Side chains at the interface between a minibinder and SUMO

The starting design is a minibinder of 76 residues with four helices. Modeling cannot place it reliably on its target, the small ubiquitin-related modifier (SUMO), so at the outset none of its residues has a dependable partner there.

Target sequence: MKCSEEKDCLTYTWQRFDFEGVKTENNEHINLKVAGQDGSVVQFKIKRHTPLSKLMKAYCERQGLSMRQIRFRFDGQPINETDTPSQLEMEDEDTIDVFQQQTGGSLL

Starting binder sequence: SMERRAELYVRAYNTLRSIYDDYGMDMSVIRELRRRIMGAEFREARNLILSTLERIRGQVLSSEVQEVRDILDQAQ

The predicted pose of the binder on its target:
């Protein structure tokens, strides 16, 4: 079968590939606050099943910090690389605390 | 080929949509991108992707930005 226009030729392509439309917002996301010792707060919205290492890396990139210089805690417990909000039973608007790994001059 | 080019733009769209979904960002630009690709407006789709990547730089991981850029490079 020969196509008459570019978009007509691509109809088959759209059907074969995962070319989904944008879904309406669902409730898989939660809002989390990342609180620094300086009183700063950065908010992230992530899925309940997304590893928190992604949030921690994004925070470091945005703040210009190194993962080696800080630690992340939730309810006083260290957050492991593979932990998810679901596994730690986080709820919307929960806070993650950021602490300096080293005393005196970790960012200098 | 046109089919390969369309496939690469669909991959770039799906990657960027997934990034937007992961961060809960406003999907209006993603809907616009989809319309451009479906209409075979690949030059406009490329420009929209590039401008979008510049806007979200610093809000998403740099590796995520680069992943989309790599797909675009293949679609030339």
């Amino acid at each position: 079968m020969k196509c008459s226009e570019e978009k007509d030729c691509l109809t088959y392509t759209w059907q074969r590939f995962d070319f989904e439309g944008v879904k309406t917002e669902n409730n898989e996301h939660i809002n989390l606050k990342v609180a620094g010792q300086d009183g700063s707060v950065v908010q992230f919205k992530i899925k309940r099943h997304t590893p928190l290492s992604k949030l921690m890396k994004a925070y470091c990139e945005r703040q210009g910090l190194s993962m080696r210089q800080i630690r992340f805690r939730f309810d006083g417990q260290p957050i492991n690389e593979t932990d998810t909000p679901s596994q730690l039973e986080m709820e919307d608007e929960d806070t993650i605390d950021v602490f300096q790994q080293q005393t005196g001059g970790s960012l200098l | 080929s046109m089919e390969r080019r369309a496939e690469l733009y669909v991959r770039a769209y799906n990657t960027l949509r997934s990034i937007y979904d992961d961060y809960g960002m406003d999907m209006s630009v993603i809907r616009e991108l989809r319309r451009r690709i479906m209409g075979a407006e690949f030059r406009e789709a490329r420009n929209l992707i590039l401008s979008t990547l510049e806007r979200i730089r610093g809000q998403v991981l740099s590796s995520e930005v680069q992943e989309v850029r790599d797909i675009l490079d293949q679609a030339q």

All structures and effects on binding described here are computed, and none has been tested by experiment. Each design adds mutations to the reference, meaning the best binder so far, which is initially the starting design. Mutations are always in the binder, and target residues are identified as such.

1. Arg5→Ile replaces a positive charge in helix 1 with a branched hydrocarbon, and Glu67→Arg reverses a charge in helix 4. Neither original residue has a known partner. The pair is predicted to do essentially nothing to binding, and the reference stays. The binder still has no settled position, so no contact can be assigned to either new side chain.

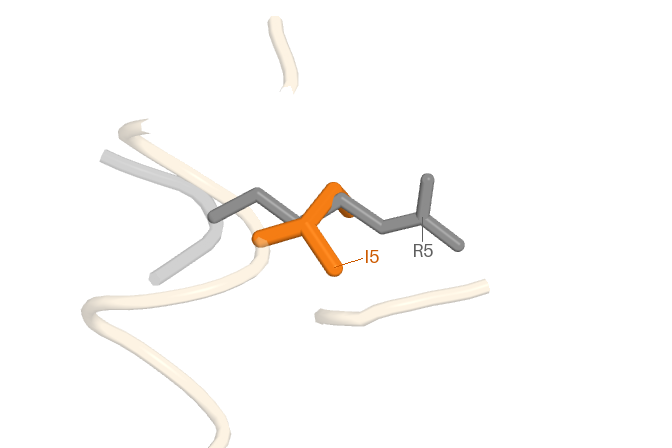
Arg5→Ile, with the old side chain gray and the new one orange; target residues are blue in close-ups, but none is near enough to appear here. These views use one predicted model apiece and draw its polar contacts as dashes; the discussion ignores those that don't recur across predictions.

2. Gly24→Gln and Leu61→Tyr alter two loop residues, one flexible and one aliphatic. Carrying both, the binder is expected to attach less firmly. Losing glycine can restrict the turns a loop makes, but with the placement still uncertain, that is only a possibility.

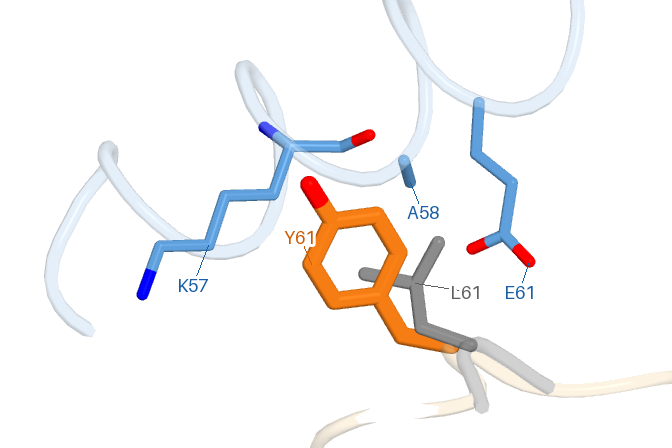
Leu61→Tyr beside target Lys57, Ala58 and Glu61, with the old binder laid onto the new pose.

3. Asp22→Ser in helix 1 and Glu64→Met in helix 4 each remove a negative charge. Engineered into the reference, they loosen predicted binding. No reliable contacts emerge, although weaker attraction to the target's basic side chains is a plausible cause.

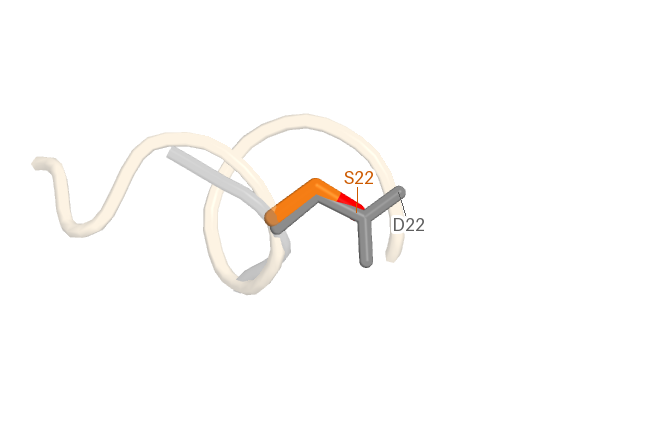
Asp22→Ser, with the old binder laid onto the new pose and no target residue close enough to draw.

4. Tyr13→Leu removes an aromatic ring and its hydroxyl from helix 1, while Gly58→Ser adds a small polar side chain to a loop. In the model, these mutations appear to impair binding. The complex remains too poorly defined to show which is responsible.

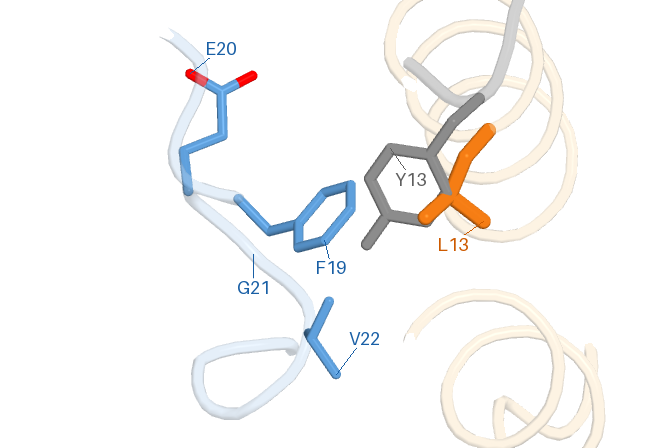
Tyr13→Leu with target Phe19, Glu20, Gly21 and Val22.

5. Asp22→Ser returns, now with Phe42→Glu, which turns an aromatic residue of helix 3 into an acid. Predicted engagement of the target wanes. Both designs containing Ser22 have lost ground, which hints that the aspartate is useful, but each has a second mutation that could account for the loss.

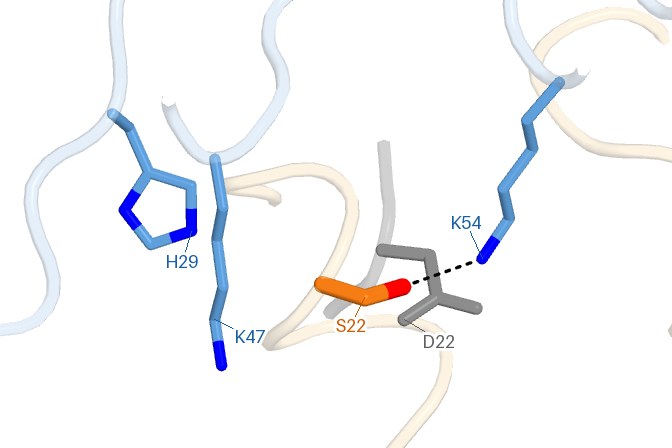
Asp22→Ser with target His29, Lys47 and Lys54.

6. Tyr13→Asp puts a short acid in helix 1, and Leu61→Ala trims a loop side chain to a methyl group. Their computed effect is to reduce binding. Both remove nonpolar surface that an interface could bury, though there is no trustworthy complex in which to check this idea.

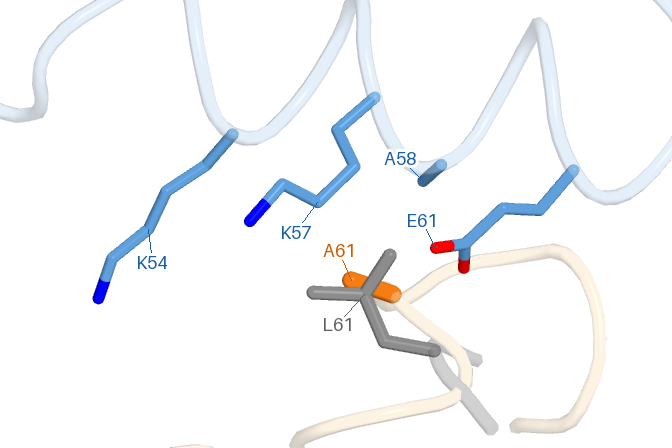
Leu61→Ala with target Lys54, Lys57, Ala58 and Glu61.

7. Asp22→Ile makes a charged site in helix 1 hydrophobic, and Ile37→Gln makes a hydrophobic site in helix 2 polar. With this pair, the binder is predicted to hold the target less firmly. Its position stays unresolved, but a second kind of replacement for Asp22 has now accompanied a loss.

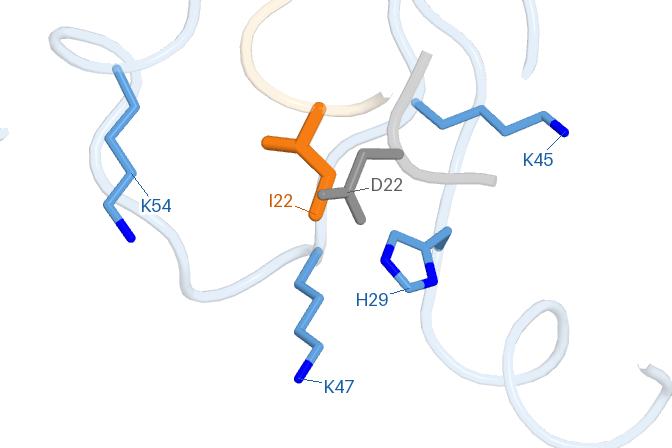
Asp22→Ile with target His29, Lys45, Lys47 and Lys54.

8. Asn14→Ser shortens a polar side chain in helix 1 and is paired with Leu61→Ala. Introduced into the reference, the mutations loosen modeled binding. Ala61 is shared with design 6, so lost leucine bulk is a reasonable suspect, though neither design isolates it.

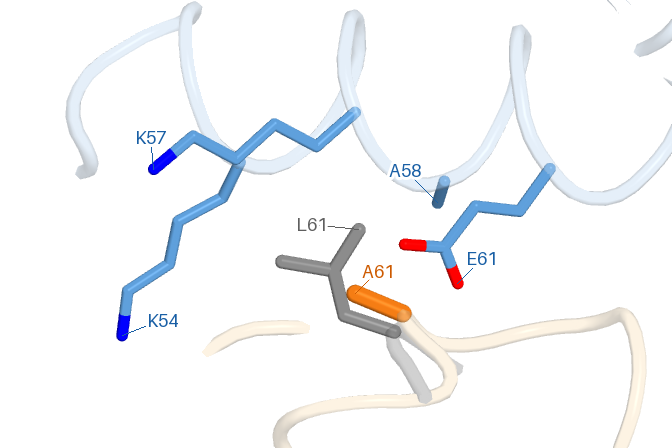
Leu61→Ala near target Lys54, Lys57, Ala58 and Glu61.

9. Arg31→Val takes a positive charge from helix 2, and Leu61→Arg adds one to a loop. The computation suggests that they impair binding. No dependable contacts explain this, but valine favors helices less than arginine does, and every design so far that replaces Leu61 has fared worse.

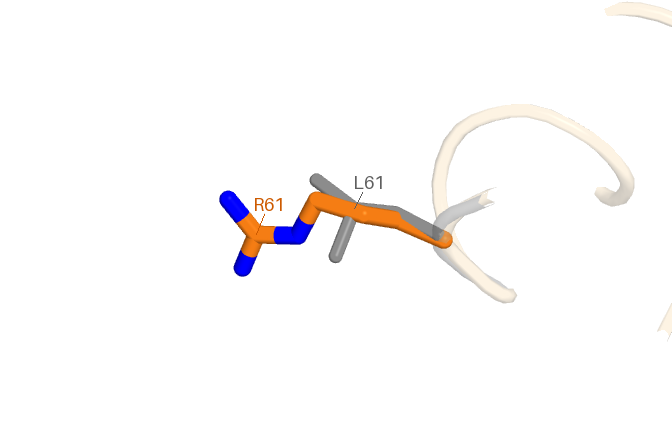
Leu61→Arg, with the old binder laid onto the new pose and no target residue within drawing range.

10. Tyr23→Asp exchanges an aromatic ring at the end of helix 1 for a carboxylate, and Gly24→Ser changes the loop residue after it. Modeled engagement of the target weakens, again without a settled complex. As in design 2, the loop may miss its glycine, or the lost ring may matter more.

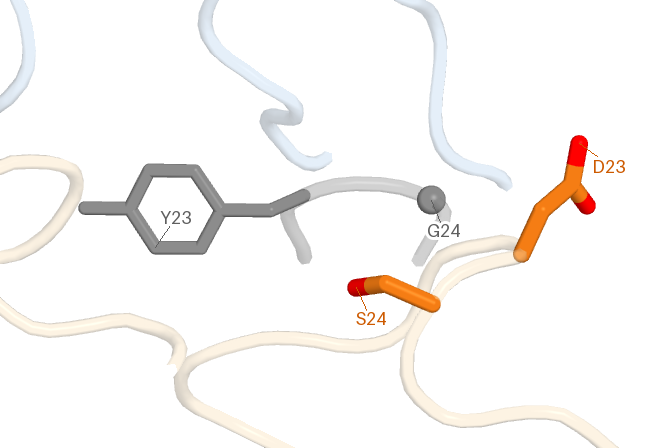
Tyr23→Asp and Gly24→Ser, with the old binder laid onto the new pose and no target residue near enough to show.

11. Glu7→Leu and Asn14→Ile replace two polar residues of helix 1 with hydrophobic ones. The predicted effect is reduced binding. The binder still finds no definite site, a reminder that added hydrophobic surface generally helps only where it meets a complementary patch.

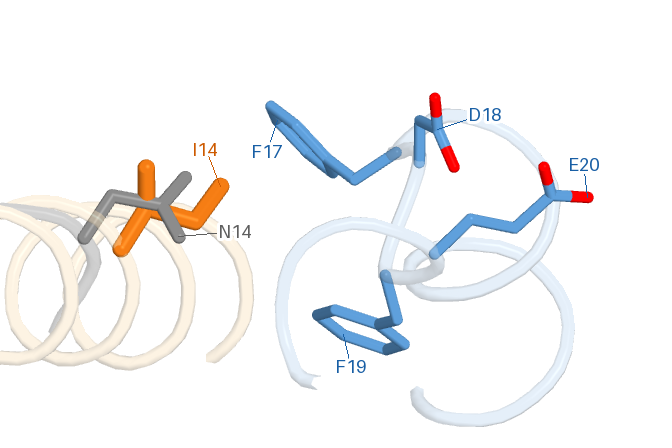
Asn14→Ile with target Phe17, Asp18, Phe19 and Glu20.

12. Tyr23→Trp enlarges the aromatic residue at the end of helix 1, and Gln59→Leu makes a loop residue nonpolar. Neither old side chain has an assignable partner. Carrying these mutations, the binder is predicted to attach far more firmly, and this design becomes the reference. The complex now has a defined arrangement. Trp23 lies against target Phe44 and Ile46 on a strand and target Lys54 and Ala58 on a helix, while Leu59 only grazes target Arg62. The broad indole probably anchors the binder by filling the groove between strand and helix, something the aspartate of design 10 would be ill suited to do. The contacts point to Trp23, but a contribution from Leu59 cannot be excluded.

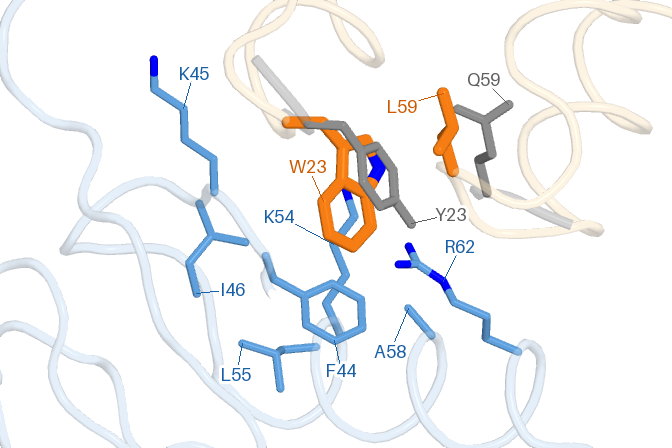
Tyr23→Trp and Gln59→Leu with target residues including Phe44, Ile46, Lys54, Ala58 and Arg62.

13. Trp23→Tyr is combined with Arg34→Lys in helix 2. In the reference, Trp23 occupies the groove, while Arg34 rests along target Phe19, Glu20 and Gly21 and hydrogen-bonds to the backbone of the first two. The mutations greatly loosen predicted binding. Tyr23 keeps only target Lys54, and Lys34 moves to target Phe17 and a salt bridge with target Asp18. Binder Met27 and Arg31 lose target Val22, although binder Asn14 gains a hydrogen bond to the backbone of target Asp18 and binder Met38 reaches target Trp14. Both substitutions look conservative, yet tyrosine seems too small to span the groove, and lysine lacks arginine's flat array of hydrogen-bond donors.

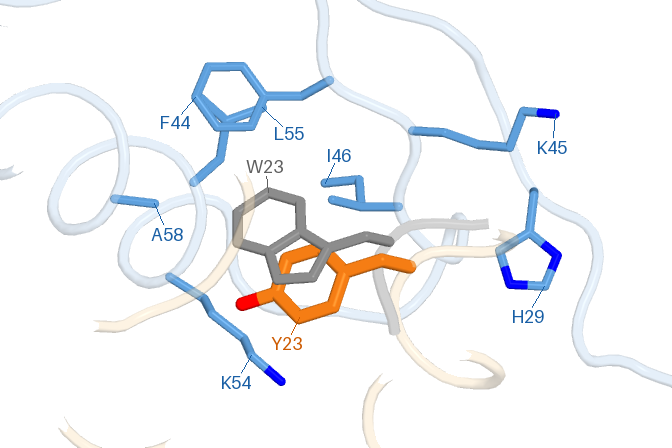
Trp23→Tyr with target residues including His29, Phe44, Ile46, Lys54 and Ala58.

14. Gly39→Ala at the end of helix 2 and Glu41→Ser in the following loop change residues that have no persistent contact with the target. In the model they appear to improve binding, and both are carried into the new reference. Ala39 just brushes target Thr11, and Ser41 lightly meets target Lys7, Asp8 and Cys9. The clearer gains lie elsewhere: binder Tyr9 settles against target Trp14, the backbone of binder Ala40 hydrogen-bonds to that tryptophan, and binder Arg17 bonds to the backbone of target Gly21. Binder Ala6 gives up target Leu10. The benefit may be indirect, with alanine steadying the helix or serine relieving repulsion near target Asp8.

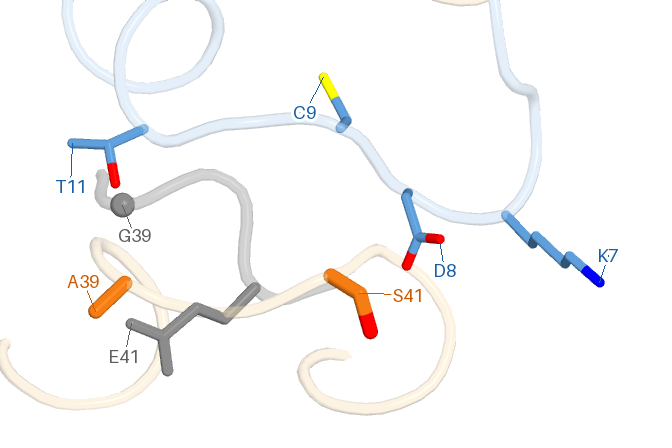
Glu41→Ser and Gly39→Ala with target Lys7, Asp8, Cys9 and Thr11, the old binder laid onto the new pose.

15. Tyr9→Ile replaces the helix 1 ring that touches target Trp14. Arg34→Gln replaces the side chain that lies against target Phe19 and Gly21 and bonds to the former's backbone. Predicted engagement persists about unchanged, and the reference is kept. The binder shifts so that Ile9 meets target Leu10 and Gln34 meets target Trp14. Binder Ala6 picks up target Cys9 and Leu10, and binder Val10 picks up target Thr13. Meanwhile, the hydrogen bonds gained in design 14 disappear, and binder Met27 leaves target Val22. The new packing probably offsets what is lost.

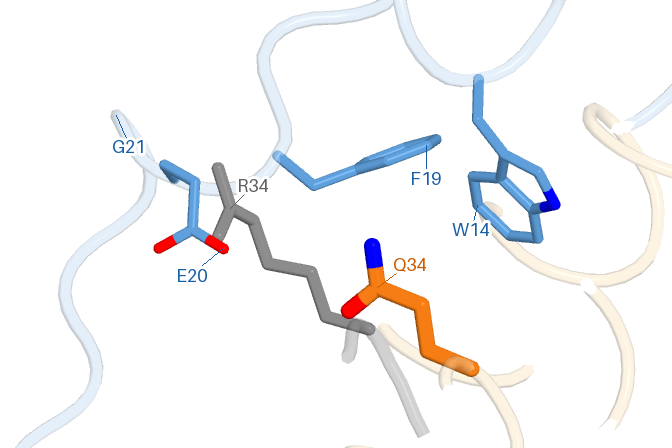
Arg34→Gln with target Trp14, Phe19, Glu20 and Gly21.

16. Asn14→Met removes an amide that touches target Glu20 and hydrogen-bonds to its backbone, and Trp23→Tyr changes the ring in the groove. The computed effect is a large reduction in binding. Met14, which cannot donate that bond, contacts target Phe17 in a shifted complex, and a new salt bridge from binder Glu7 to target Arg16 does not rescue the design. Tyr23 again retains only target Lys54. The same retreat from the groove in two much poorer designs, both still carrying Leu59, suggests that the indole is important, although it is never changed alone.

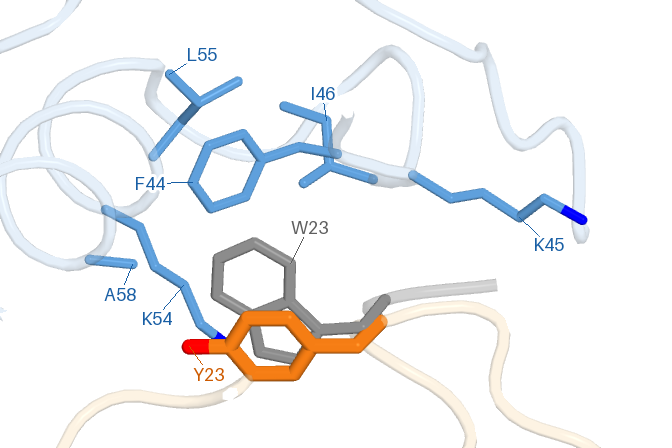
Trp23→Tyr with target Phe44, Lys45, Ile46, Lys54, Leu55 and Ala58.

17. Asp21→Glu lengthens a helix 1 acid that forms a salt bridge with target Lys47 and bonds through its backbone to target His29. Ser62→Glu replaces a helix 4 residue whose side chain and backbone both hydrogen-bond to target Glu61. With these mutations, the binder is expected to attach far less firmly. The backbone bonds at both sites survive, but Glu21 touches target Lys47 without the salt bridge, and the serine's side-chain bond is gone. The binder also shifts, parting its Tyr9 from target Trp14 and its Met27 from target Val22. The extra methylene at position 21 may misplace the charge, while Glu62 may be repelled by target Glu61.

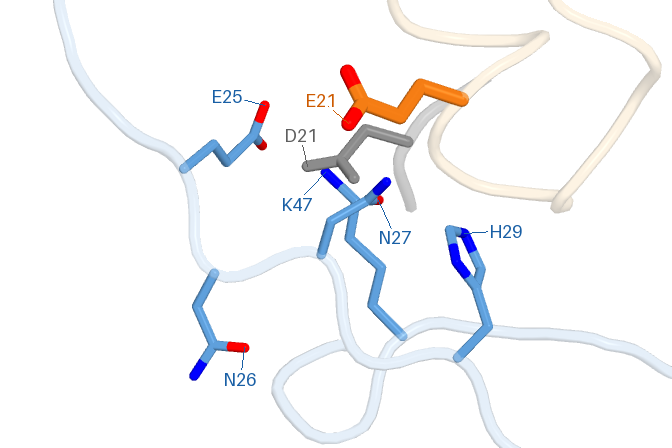
Asp21→Glu with target Glu25, Asn26, Asn27, His29 and Lys47.

18. Val10→Tyr enlarges a helix 1 residue nestled among target Trp14, Phe17 and Phe19, and Phe42→Arg replaces a helix 3 ring that also touches target Trp14. Built into the reference, the pair loosens predicted binding. Tyr10 keeps target Trp14 and Phe17 and hydrogen-bonds to target Asp18, but loses target Phe19. Arg42 leaves the tryptophan for a salt bridge with target Glu6. As the binder shifts, its Tyr9 also loses target Trp14, and its Arg17 loses the bond to target Gly21. The new polar contacts apparently do not repay the disturbed packing around the target's aromatic rings.

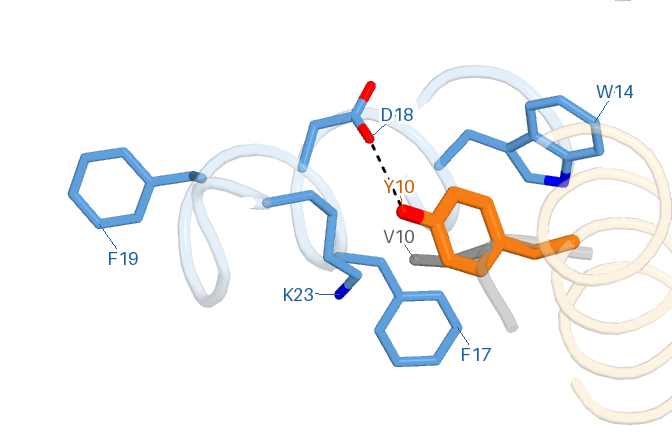
Val10→Tyr with target Trp14, Phe17, Asp18, Phe19 and Lys23.

The best binder overall is design 14, which carries Tyr23→Trp, Gly39→Ala, Glu41→Ser and Gln59→Leu. It is predicted to bind far better than the starting design, and its interface is modeled with confidence.

Final binder sequence: SMERRAELYVRAYNTLRSIYDDWGMDMSVIRELRRRIMAASFREARNLILSTLERIRGLVLSSEVQEVRDILDQAQ

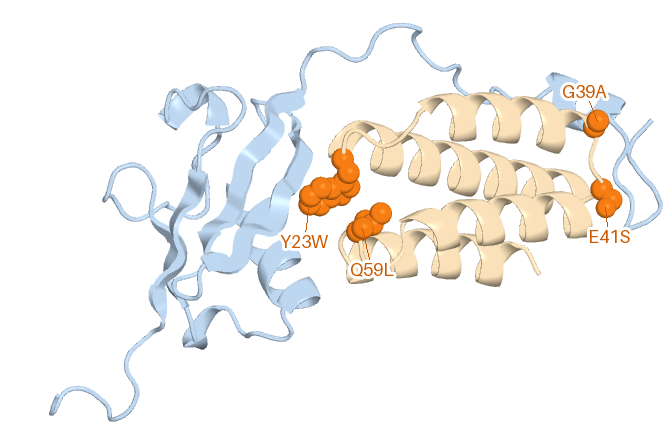
The final complex, with the target pale blue, the binder pale orange and the side chains that differ from the start as orange spheres.

The predictions favor, above all, a large aromatic side chain at binder position 23, where tryptophan reaches target Phe44, Ile46, Lys54 and Ala58. Binder Leu61 adds nonpolar contact along the same target helix. Around this groove, the favored binder offers acids to the target's lysines: Asp21 for target Lys47, and Asp22 and Glu64 for target Lys54. It also keeps Gly24, whose backbone bonds to target His29, and a small hydrogen-bond donor, Ser62, for target Glu61.

A second patch, target Trp14, Phe17 and Phe19, is covered by the binder's largely nonpolar Ala6, Tyr9, Val10, Tyr13, Ile37, Met38, Phe42 and Ala45. Binder Asn14, Arg17 and Arg34 hydrogen-bond to the nearby target backbone, and the small pair Ala39 and Ser41 is favored at the edge. Positions 9 and 34 show some tolerance when changed together.

Because the mutations come in pairs, advice on any single position is an inference. With that limit, the predictions argue against shrinking Trp23, replacing Asp22 or Leu61, lengthening Asp21 while setting an acid beside target Glu61, and trading nonpolar packing at positions 10 and 42 for polar contacts.